Side-chain replacements in a minibinder against a cyanobacterial GST C-terminal domain-containing protein

A binder for this site has to cover a chemically mixed surface, where aromatic and aliphatic groups on helices lie among charged side chains and loops bearing serine and threonine. The problem is to bury the nonpolar groups without leaving their polar neighbours deprived of both water and partners. The target is a GST C-terminal domain-containing protein from Cyanobacteriota, and the sequence shown may be one domain of it.

Target sequence: MTELYDLLSKIQRKPGMYIGSPSVSDLFMFLCGYHHSHQELGIPFSEQEKEFREFQPWLQKKFKISTSASWARVILLYSADEADAFKNFFDLLAEFKAQQKQPSTMLASDGRVSH

The binder has 68 residues, with two helices joined by a loop.

Starting sequence: NSEFSLFKFKVRIQIEKILQKILKELKKAYGGDINNEEMVKRFLEIADLFYDFMEYLDRIEERLKKLQ

Computed backbone of the complex, before any changes:
């Protein structure tokens, strides 16, 4: 019933309730369990889940790195600590979602200049 | 295959926990400098080894499914 991004918004607002702390690593492990349970129950991935699978390659392109490390490790690597990385994840997720809704023109003025 | 899928999940969780601890220790070793290029390169090399192992587990599972 609840879509992936709705669930993530709830976790962002009340991380203690859902994952115990504002931790990017705990969030990642929670999502691993979430997707694993869908596989075990034979639940096909929703459109938001399919879109979110593109977050990893998008992030790697944005940071100009090539790695097999998860987005949680990458974000944590460039953050001060787990709580900082938790906040940064949601900032990056918002940017990702905005770019998926607007087919890419790097010259589009949206209040930020890409370069 | 359900048993192997659960095994993969448990391994994935342990790998993430291990990498979390390794990164914490590397950051301490480099004085908390999150922009240290050597620390970044070293961590990503370590992480790639663990995630390559996960990829092999995925390949094993796919081959096992084909034998069924």
């Amino acid at each position: 019933m609840t879509e992936l991004y709705d669930l993530l918004s709830k976790i962002q607002r009340k991380p203690g309730m859902y994952i115990g702390s504002p931790s990017v690593s705990d969030l990642f492990m929670f999502l691993c369990g979430y997707h694993h349970s869908h596989q075990e129950l034979g639940i096909p991935f929703s459109e938001q889940e399919k879109e979110f699978r593109e977050f990893q390659p998008w992030l790697q392109k944005k940071f100009k790195i090539s790695t097999s490390a998860s987005w949680a490790r990458v974000i944590l690597l460039y953050s001060a600590d787990e709580a900082d990385a938790f906040k940064n994840f949601f900032d990056l997720l918002a940017e990702f979602k905005a770019q998926q809704k607007q087919p890419s023109t790097m010259l589009a003025s949206d209040g930020r200049v890409s370069h | 295959n359900s048993e192997f899928s659960l095994f993969k999940f448990k391994v994935r969780i342990q790998i993430e926990k291990i990498l979390q601890k390794i990164l914490k220790e590397l950051k301490k070793a480099y004085g908390g400098d999150i922009n240290n290029e050597e620390m970044v390169k070293r961590f990503l090399e370590i992480a790639d080894l663990f995630y390559d192992f996960m990829e092999y587990l995925d390949r094993i599972e796919e081959r096992l499914k084909k034998l069924q």

All structures and changes in binding described here are computed, and none is measured. Each round makes its replacements in the working design, the best design up to that point, and is judged against it.

1. K10L/I13P changes two residues in the binder's first helix. Neither has assignable contacts, because the starting design has no reliable placement on the target. The pair is predicted to be damaging and is discarded. The placement stays uncertain. Proline lacks the backbone NH needed for helical hydrogen bonding and may distort the helix, but its effect cannot be separated from that of Leu10.

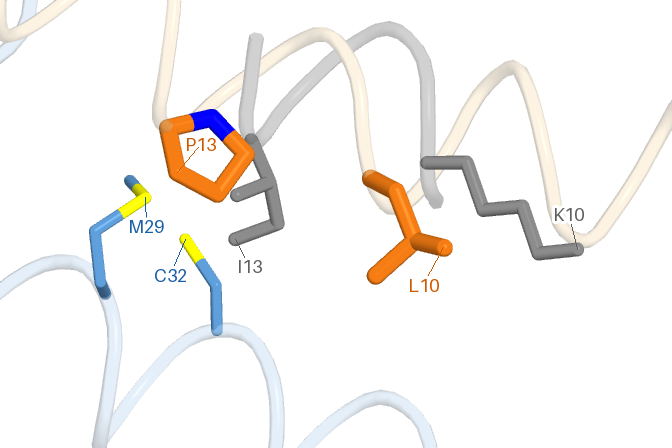
K10L/I13P near target Met29 and Cys32, with old side chains in gray, new ones in orange and target residues in blue. Dashes in these pictures mark polar contacts in a single prediction; the text counts only contacts that most of the models share.

2. E16N/M39Y exchanges an acid for a shorter amide in the first helix and a methionine for an aromatic residue in the second. The original residues have no established partners. The calculation disfavors the pair, and the starting design is retained. No definite binding mode emerges, so contacts cannot explain the result.

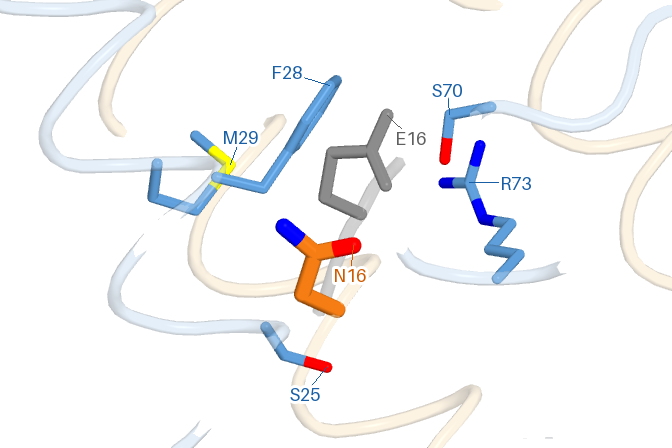
E16N with target Ser25, Phe28, Met29, Ser70 and Arg73.

3. L44S/D48T puts two small hydroxyl-bearing residues into the second helix, at positions whose contacts are likewise unresolved. The result is a predicted loss, and neither is kept. The complex remains ill defined. Serine and threonine are modest helix formers, and removing leucine sacrifices nonpolar surface, either of which might contribute.

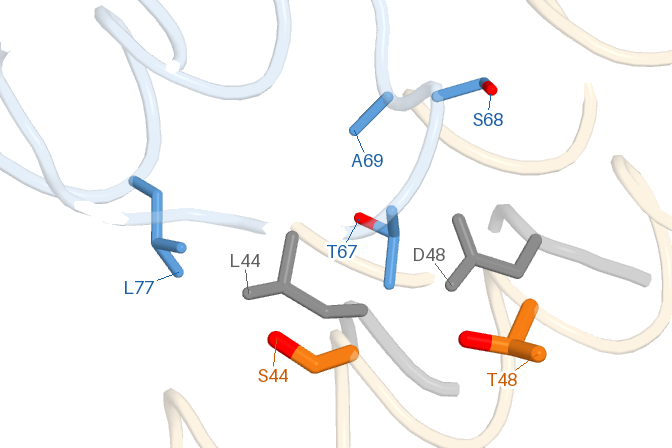
L44S/D48T with target Thr67, Ser68, Ala69 and Leu77.

4. V40R replaces a short, branched residue of the second helix, with no assignable partner, by a long cationic one. It is predicted to be advantageous and enters the working design. The binder now adopts a well-defined position, with Arg40 lying against target Leu77 and Tyr78. No salt bridge is seen for this arginine, so the benefit may come from a flexible chain that reaches the nonpolar patch while its charged tip stays solvated.

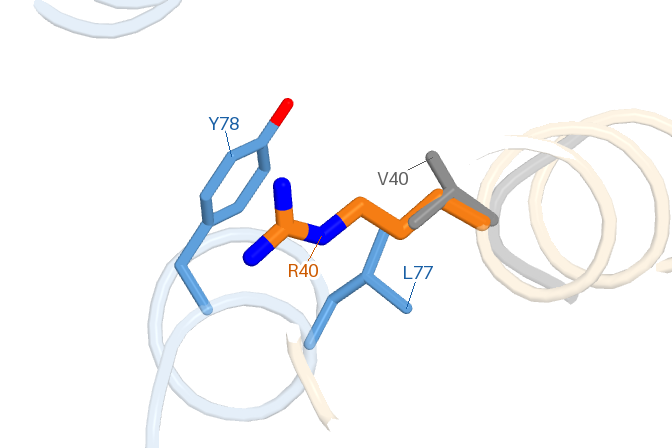
V40R with target Leu77 and Tyr78.

5. F9A/I13L alters the first helix, where Phe9 rests on target Cys32, Gly33 and His36, and Ile13 on target Met29. The combination is predicted to be deleterious and is dropped. The binder can no longer be placed reliably. Removal of the broad phenyl ring is a plausible cause, although the altered branching at position 13 may also matter.

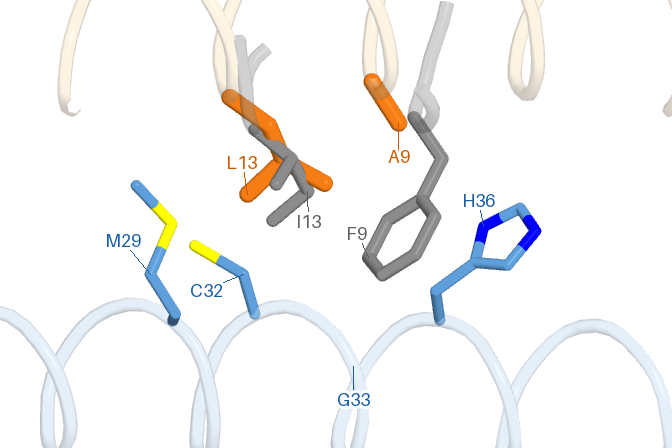
F9A/I13L with target Met29, Cys32, Gly33 and His36.

6. F9S changes only binder Phe9, the ring that covers target Cys32, Gly33 and His36. The calculation disfavors it, and phenylalanine stays. The binding mode again becomes uncertain, this time with binder Ile13 intact. Glycine leaves an open spot on the target helix, which a ring can probably fill and a small polar side chain cannot.

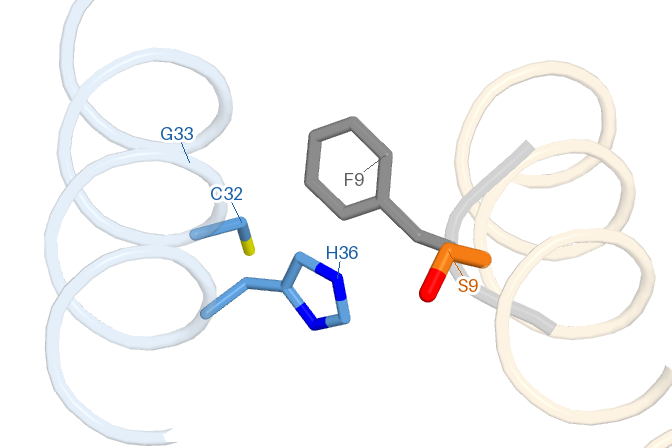
F9S with target Cys32, Gly33 and His36.

7. R40I substitutes a branched hydrocarbon for the binder arginine that lies on target Leu77 and Tyr78. A predicted loss follows, and Arg40 is retained. Isoleucine touches the same residues. Elsewhere, binder Lys17 takes over from Glu16 against target Met29, and binder Lys27 meets target Leu77. These contacts do not explain the loss, but they suggest that hydrophobicity alone is insufficient at position 40.

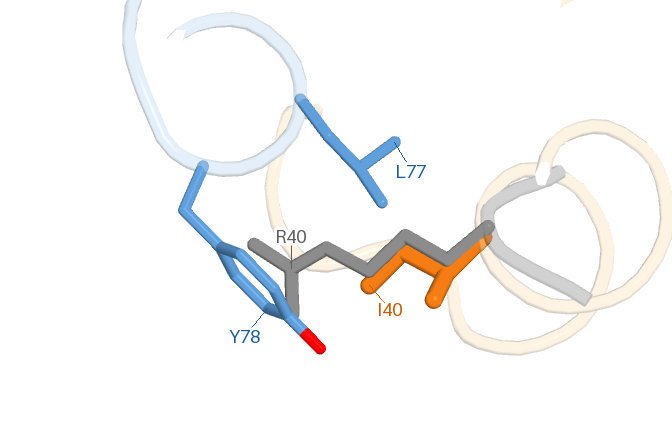
R40I with target Leu77 and Tyr78.

8. L49K introduces a charge at a second-helix position that has no persistent contact with the target. It is predicted to be neutral and is not adopted. Lysine also stays clear of the target, which probably explains the tolerance. A hydrogen bond appears between binder Tyr51 and the backbone of target Ser70, without evident benefit.

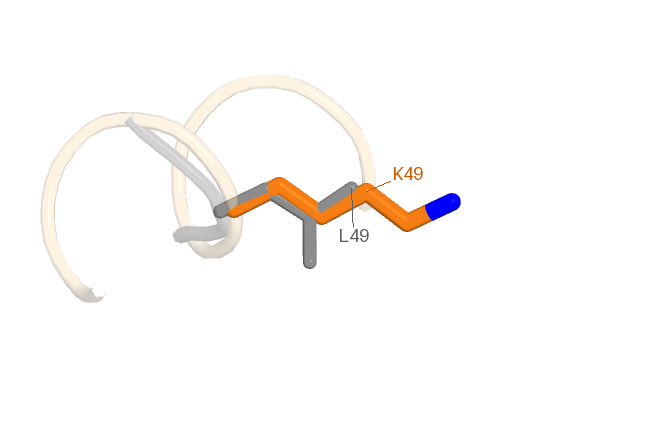
L49K, with no target residue near enough to be drawn.

9. M39R replaces a second-helix methionine that leans on target Leu77. The calculation finds essentially no change, and Met39 stays. Arg39 has no lasting partner, binder Ile34 leaves target Ser79 and Ala80, and binder Phe43 leaves target Arg73. These contacts appear to be dispensable in this setting.

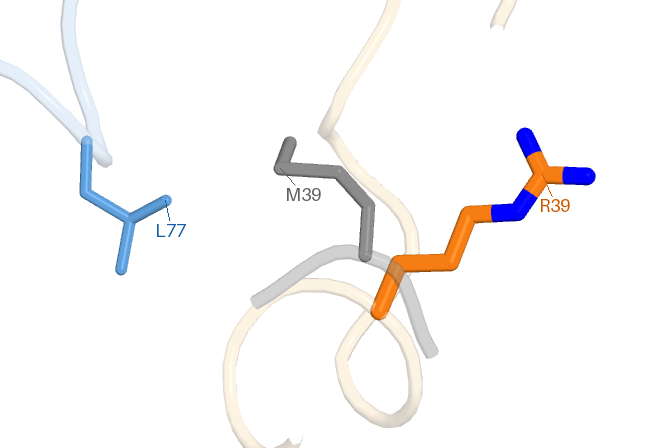
M39R with target Leu77.

10. K65R exchanges one basic residue for another near the end of the binder's second helix, where lysine does not consistently touch the target. The replacement is predicted to be tolerated, with no gain, and is not carried forward. Arginine finds no partner either, as seems reasonable for a conservative change outside the interface.

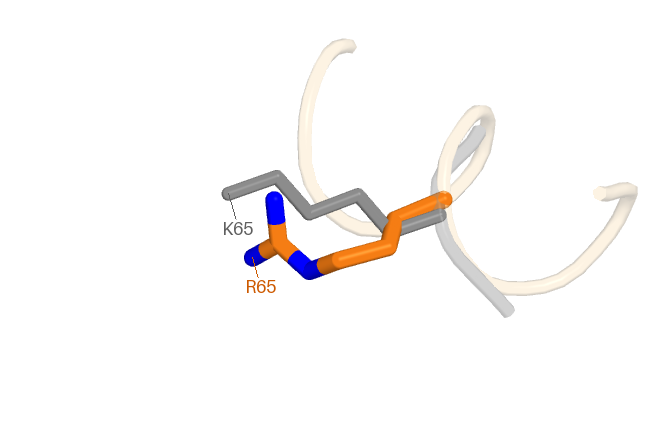
K65R, with no target residue within drawing distance.

11. E16D shortens a first-helix acid that lies against target Phe28 and Met29 and forms a salt bridge with target Arg73. The predicted effect is neutral, so Glu16 remains. Aspartate keeps the salt bridge, touches target Phe28 and Arg73, and hydrogen-bonds to target Ser70. Binder Ile13 and Ala47 gain packing against target Cys32 and Ala69, respectively, while binder Ser5 and Asp48 lose their links to target Glu40 and Thr67. Length seems negotiable as long as the charge pair survives.

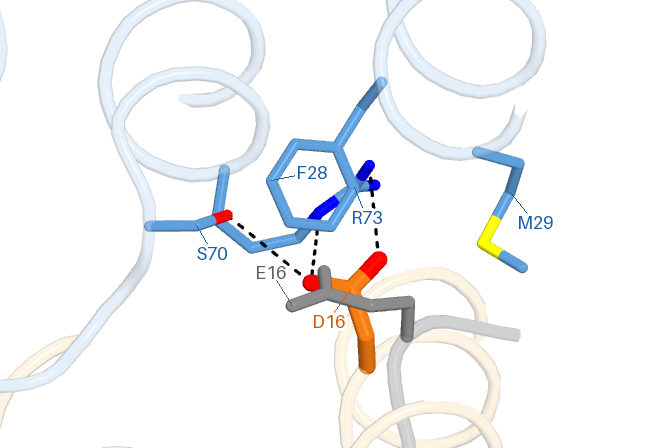
E16D with target Phe28, Met29, Ser70 and Arg73.

12. A47L enlarges a second-helix residue that only grazes target Ala69. The predicted loss is large, and alanine is kept. The variant has no dependable position on the target. The helix probably passes so close to the target loop that a methyl group fits, whereas leucine forces the surfaces apart.

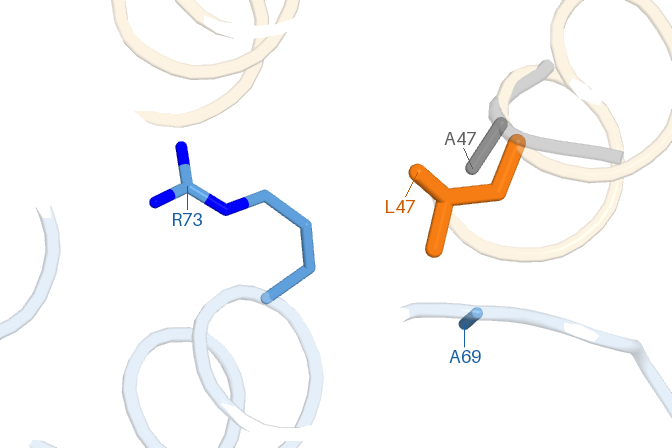
A47L with target Ala69 and Arg73.

13. E16Q converts to an amide the binder carboxylate that pairs with target Arg73, beside target Phe28 and Met29. It is predicted to be damaging and is set aside. The binding mode becomes unresolved. Glutamine preserves length without charge, whereas the tolerated aspartate preserves charge without length, so the salt bridge is probably what matters here.

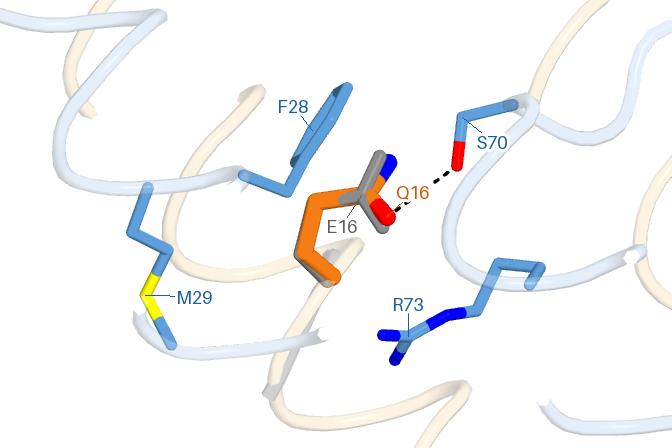
E16Q with target Phe28, Met29, Ser70 and Arg73.

14. F43Y adds a hydroxyl to a second-helix ring that sits against target Arg73 and Leu77. Predicted binding is about the same, and Phe43 is retained. Tyrosine holds the Leu77 contact and gives up Arg73. As in round 9, packing between this ring and the target arginine appears to be optional.

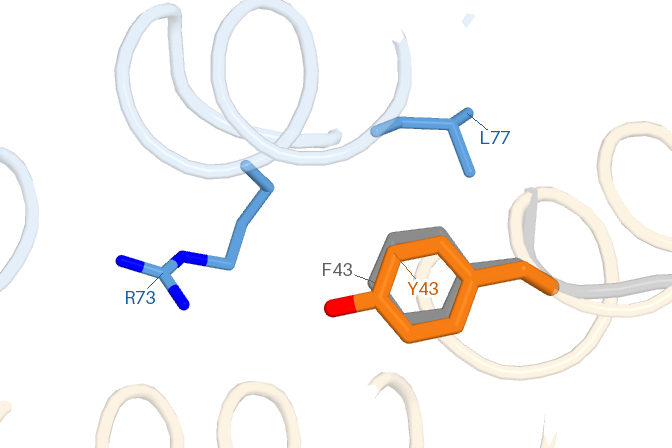
F43Y with target Arg73 and Leu77.

15. R40W places an indole where the binder arginine meets target Leu77 and Tyr78. The calculation strongly disfavors it, and Arg40 stays. No trustworthy arrangement of the complex remains, possibly because the wide, rigid ring cannot be accommodated. Together with valine and isoleucine, this suggests a preference for a long, slender side chain with a polar end.

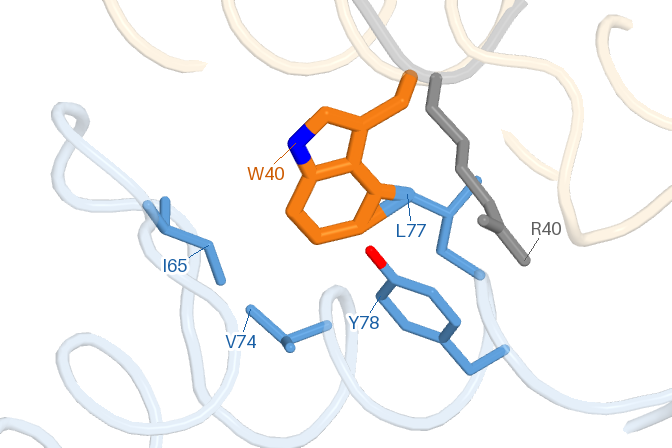
R40W with target Ile65, Val74, Leu77 and Tyr78.

16. F9Y/R12F changes adjacent turns of the first helix, where Phe9 covers target Cys32, Gly33 and His36, and Arg12 touches target Phe28. The pair is predicted to be beneficial, and both join the working design. Tyr9 still lies on Cys32 and His36 and hydrogen-bonds to the Gly33 backbone, while Phe12 meets Phe28. Binder Ser5 loses its hydrogen bond to target Glu40, and target Thr67 loses packing from binder Leu44 and a hydrogen bond from binder Asp48. The backbone bond, the aromatic pairing or both may account for the gain.

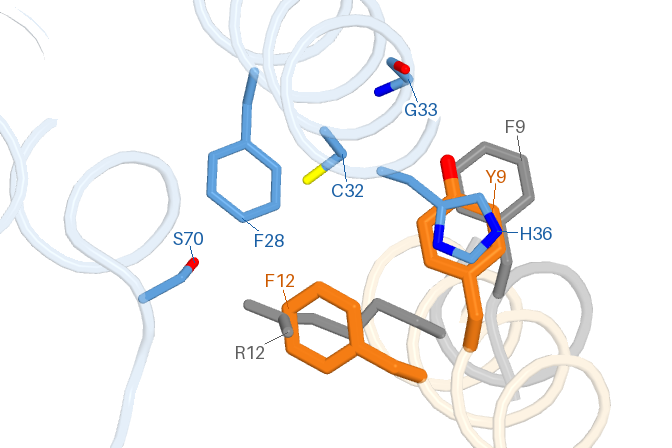
F9Y/R12F with target Phe28, Cys32, Gly33, His36 and Ser70.

17. F12I exchanges the binder ring that rests on target Phe28 for a branched aliphatic group. The outcome is a predicted loss, and Phe12 is kept. Isoleucine makes no lasting target contact, probably because it is too short. Binder Tyr9 now touches target Gly33 without the hydrogen bond and binder Met39 leaves target Leu77, although binder Tyr51 gains a hydrogen bond to target Ser70.

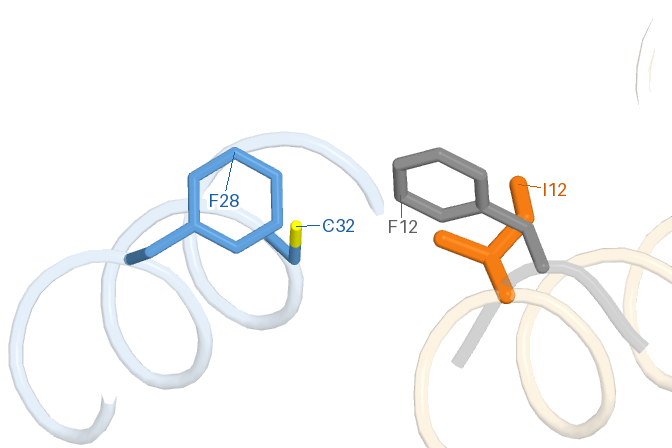
F12I with target Phe28 and Cys32.

18. L23I moves the branch point of a first-helix side chain that contacts target Leu76 and Leu77. It is favored by the calculation and is carried forward. Ile23 keeps both partners and also reaches target Arg73. Farther away, binder Tyr9 adds a hydrogen bond to the backbone of target Cys32, and binder Met39 leaves target Leu77. Since the isomers are equal in size, a better match of shape is the likely reason.

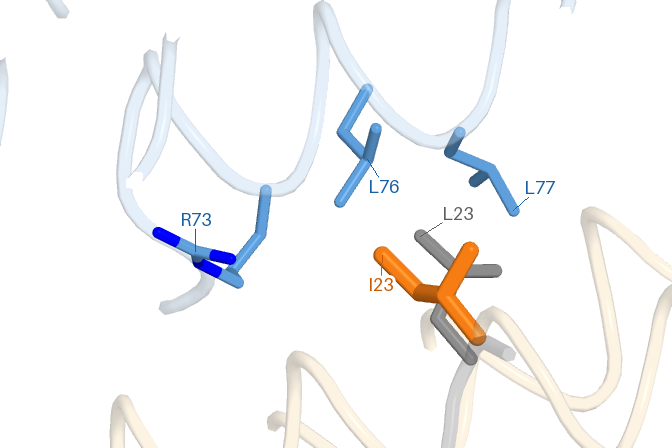
L23I with target Arg73, Leu76 and Leu77.

19. F12I is made in the design containing Ile23, where binder Phe12 contacts both Phe28 and Cys32 of the target. It is predicted to be severely deleterious and is rejected. Isoleucine again fails to engage, and target Cys32 also loses its backbone hydrogen bond with binder Tyr9 and its packing with binder Ile13. The ring at position 12 may therefore help to seat its neighbours as well as making contacts of its own.

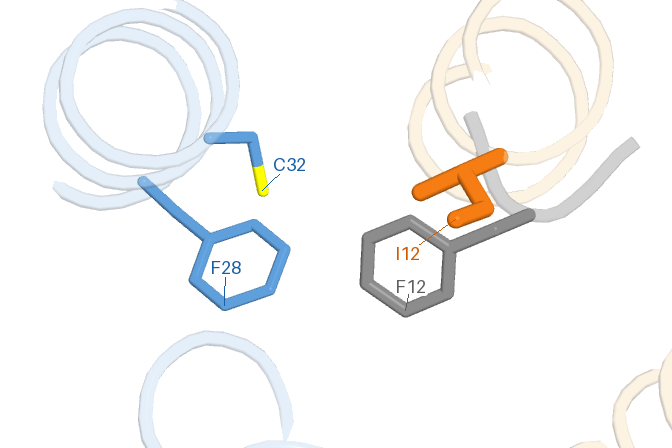
F12I with target Phe28 and Cys32.

The best design overall is that of round 18, carrying F9Y/R12F/L23I/V40R. Its predicted binding is far better than that of the starting design, and its modelled interface is well defined.

Final sequence: NSEFSLFKYKVFIQIEKILQKIIKELKKAYGGDINNEEMRKRFLEIADLFYDFMEYLDRIEERLKKLQ

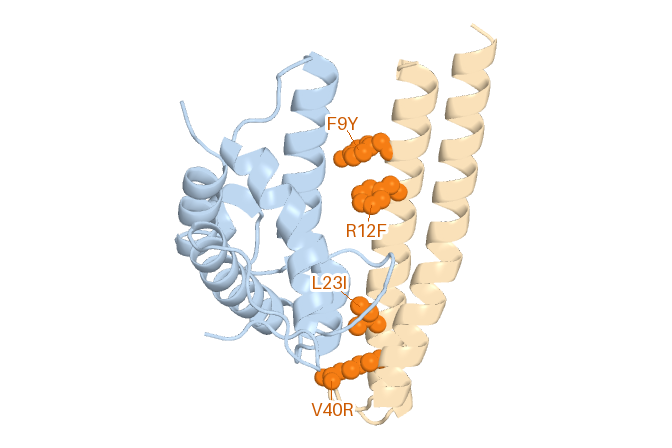
The whole final complex, with the target in pale blue, the binder in pale orange and side chains that differ from the start as orange spheres.

The predictions favor a binder that covers two nonpolar patches and pairs an acid with target Arg73. Over target Phe28, Met29, Cys32 and His36, they favor aromatic residues at binder positions 9 and 12, accompanied by Ile13, with Tyr9 also bonding to the target backbone. Binder position 16 calls for a carboxylate, either glutamate or aspartate. Over target Leu76, Leu77 and Tyr78, the preferences are isoleucine at binder position 23 and arginine at 40, with phenylalanine or tyrosine accepted at 43. Binder Gln20, Lys27 and Asp48 add modelled hydrogen bonds whose individual value is untested, while the single replacements at 39, 49 and 65 make little difference. The predictions argue against small residues at binder position 9, isoleucine at 12, a neutral amide at 16, β-branched residues or tryptophan at 40, and bulk at 47, where alanine faces target Ala69.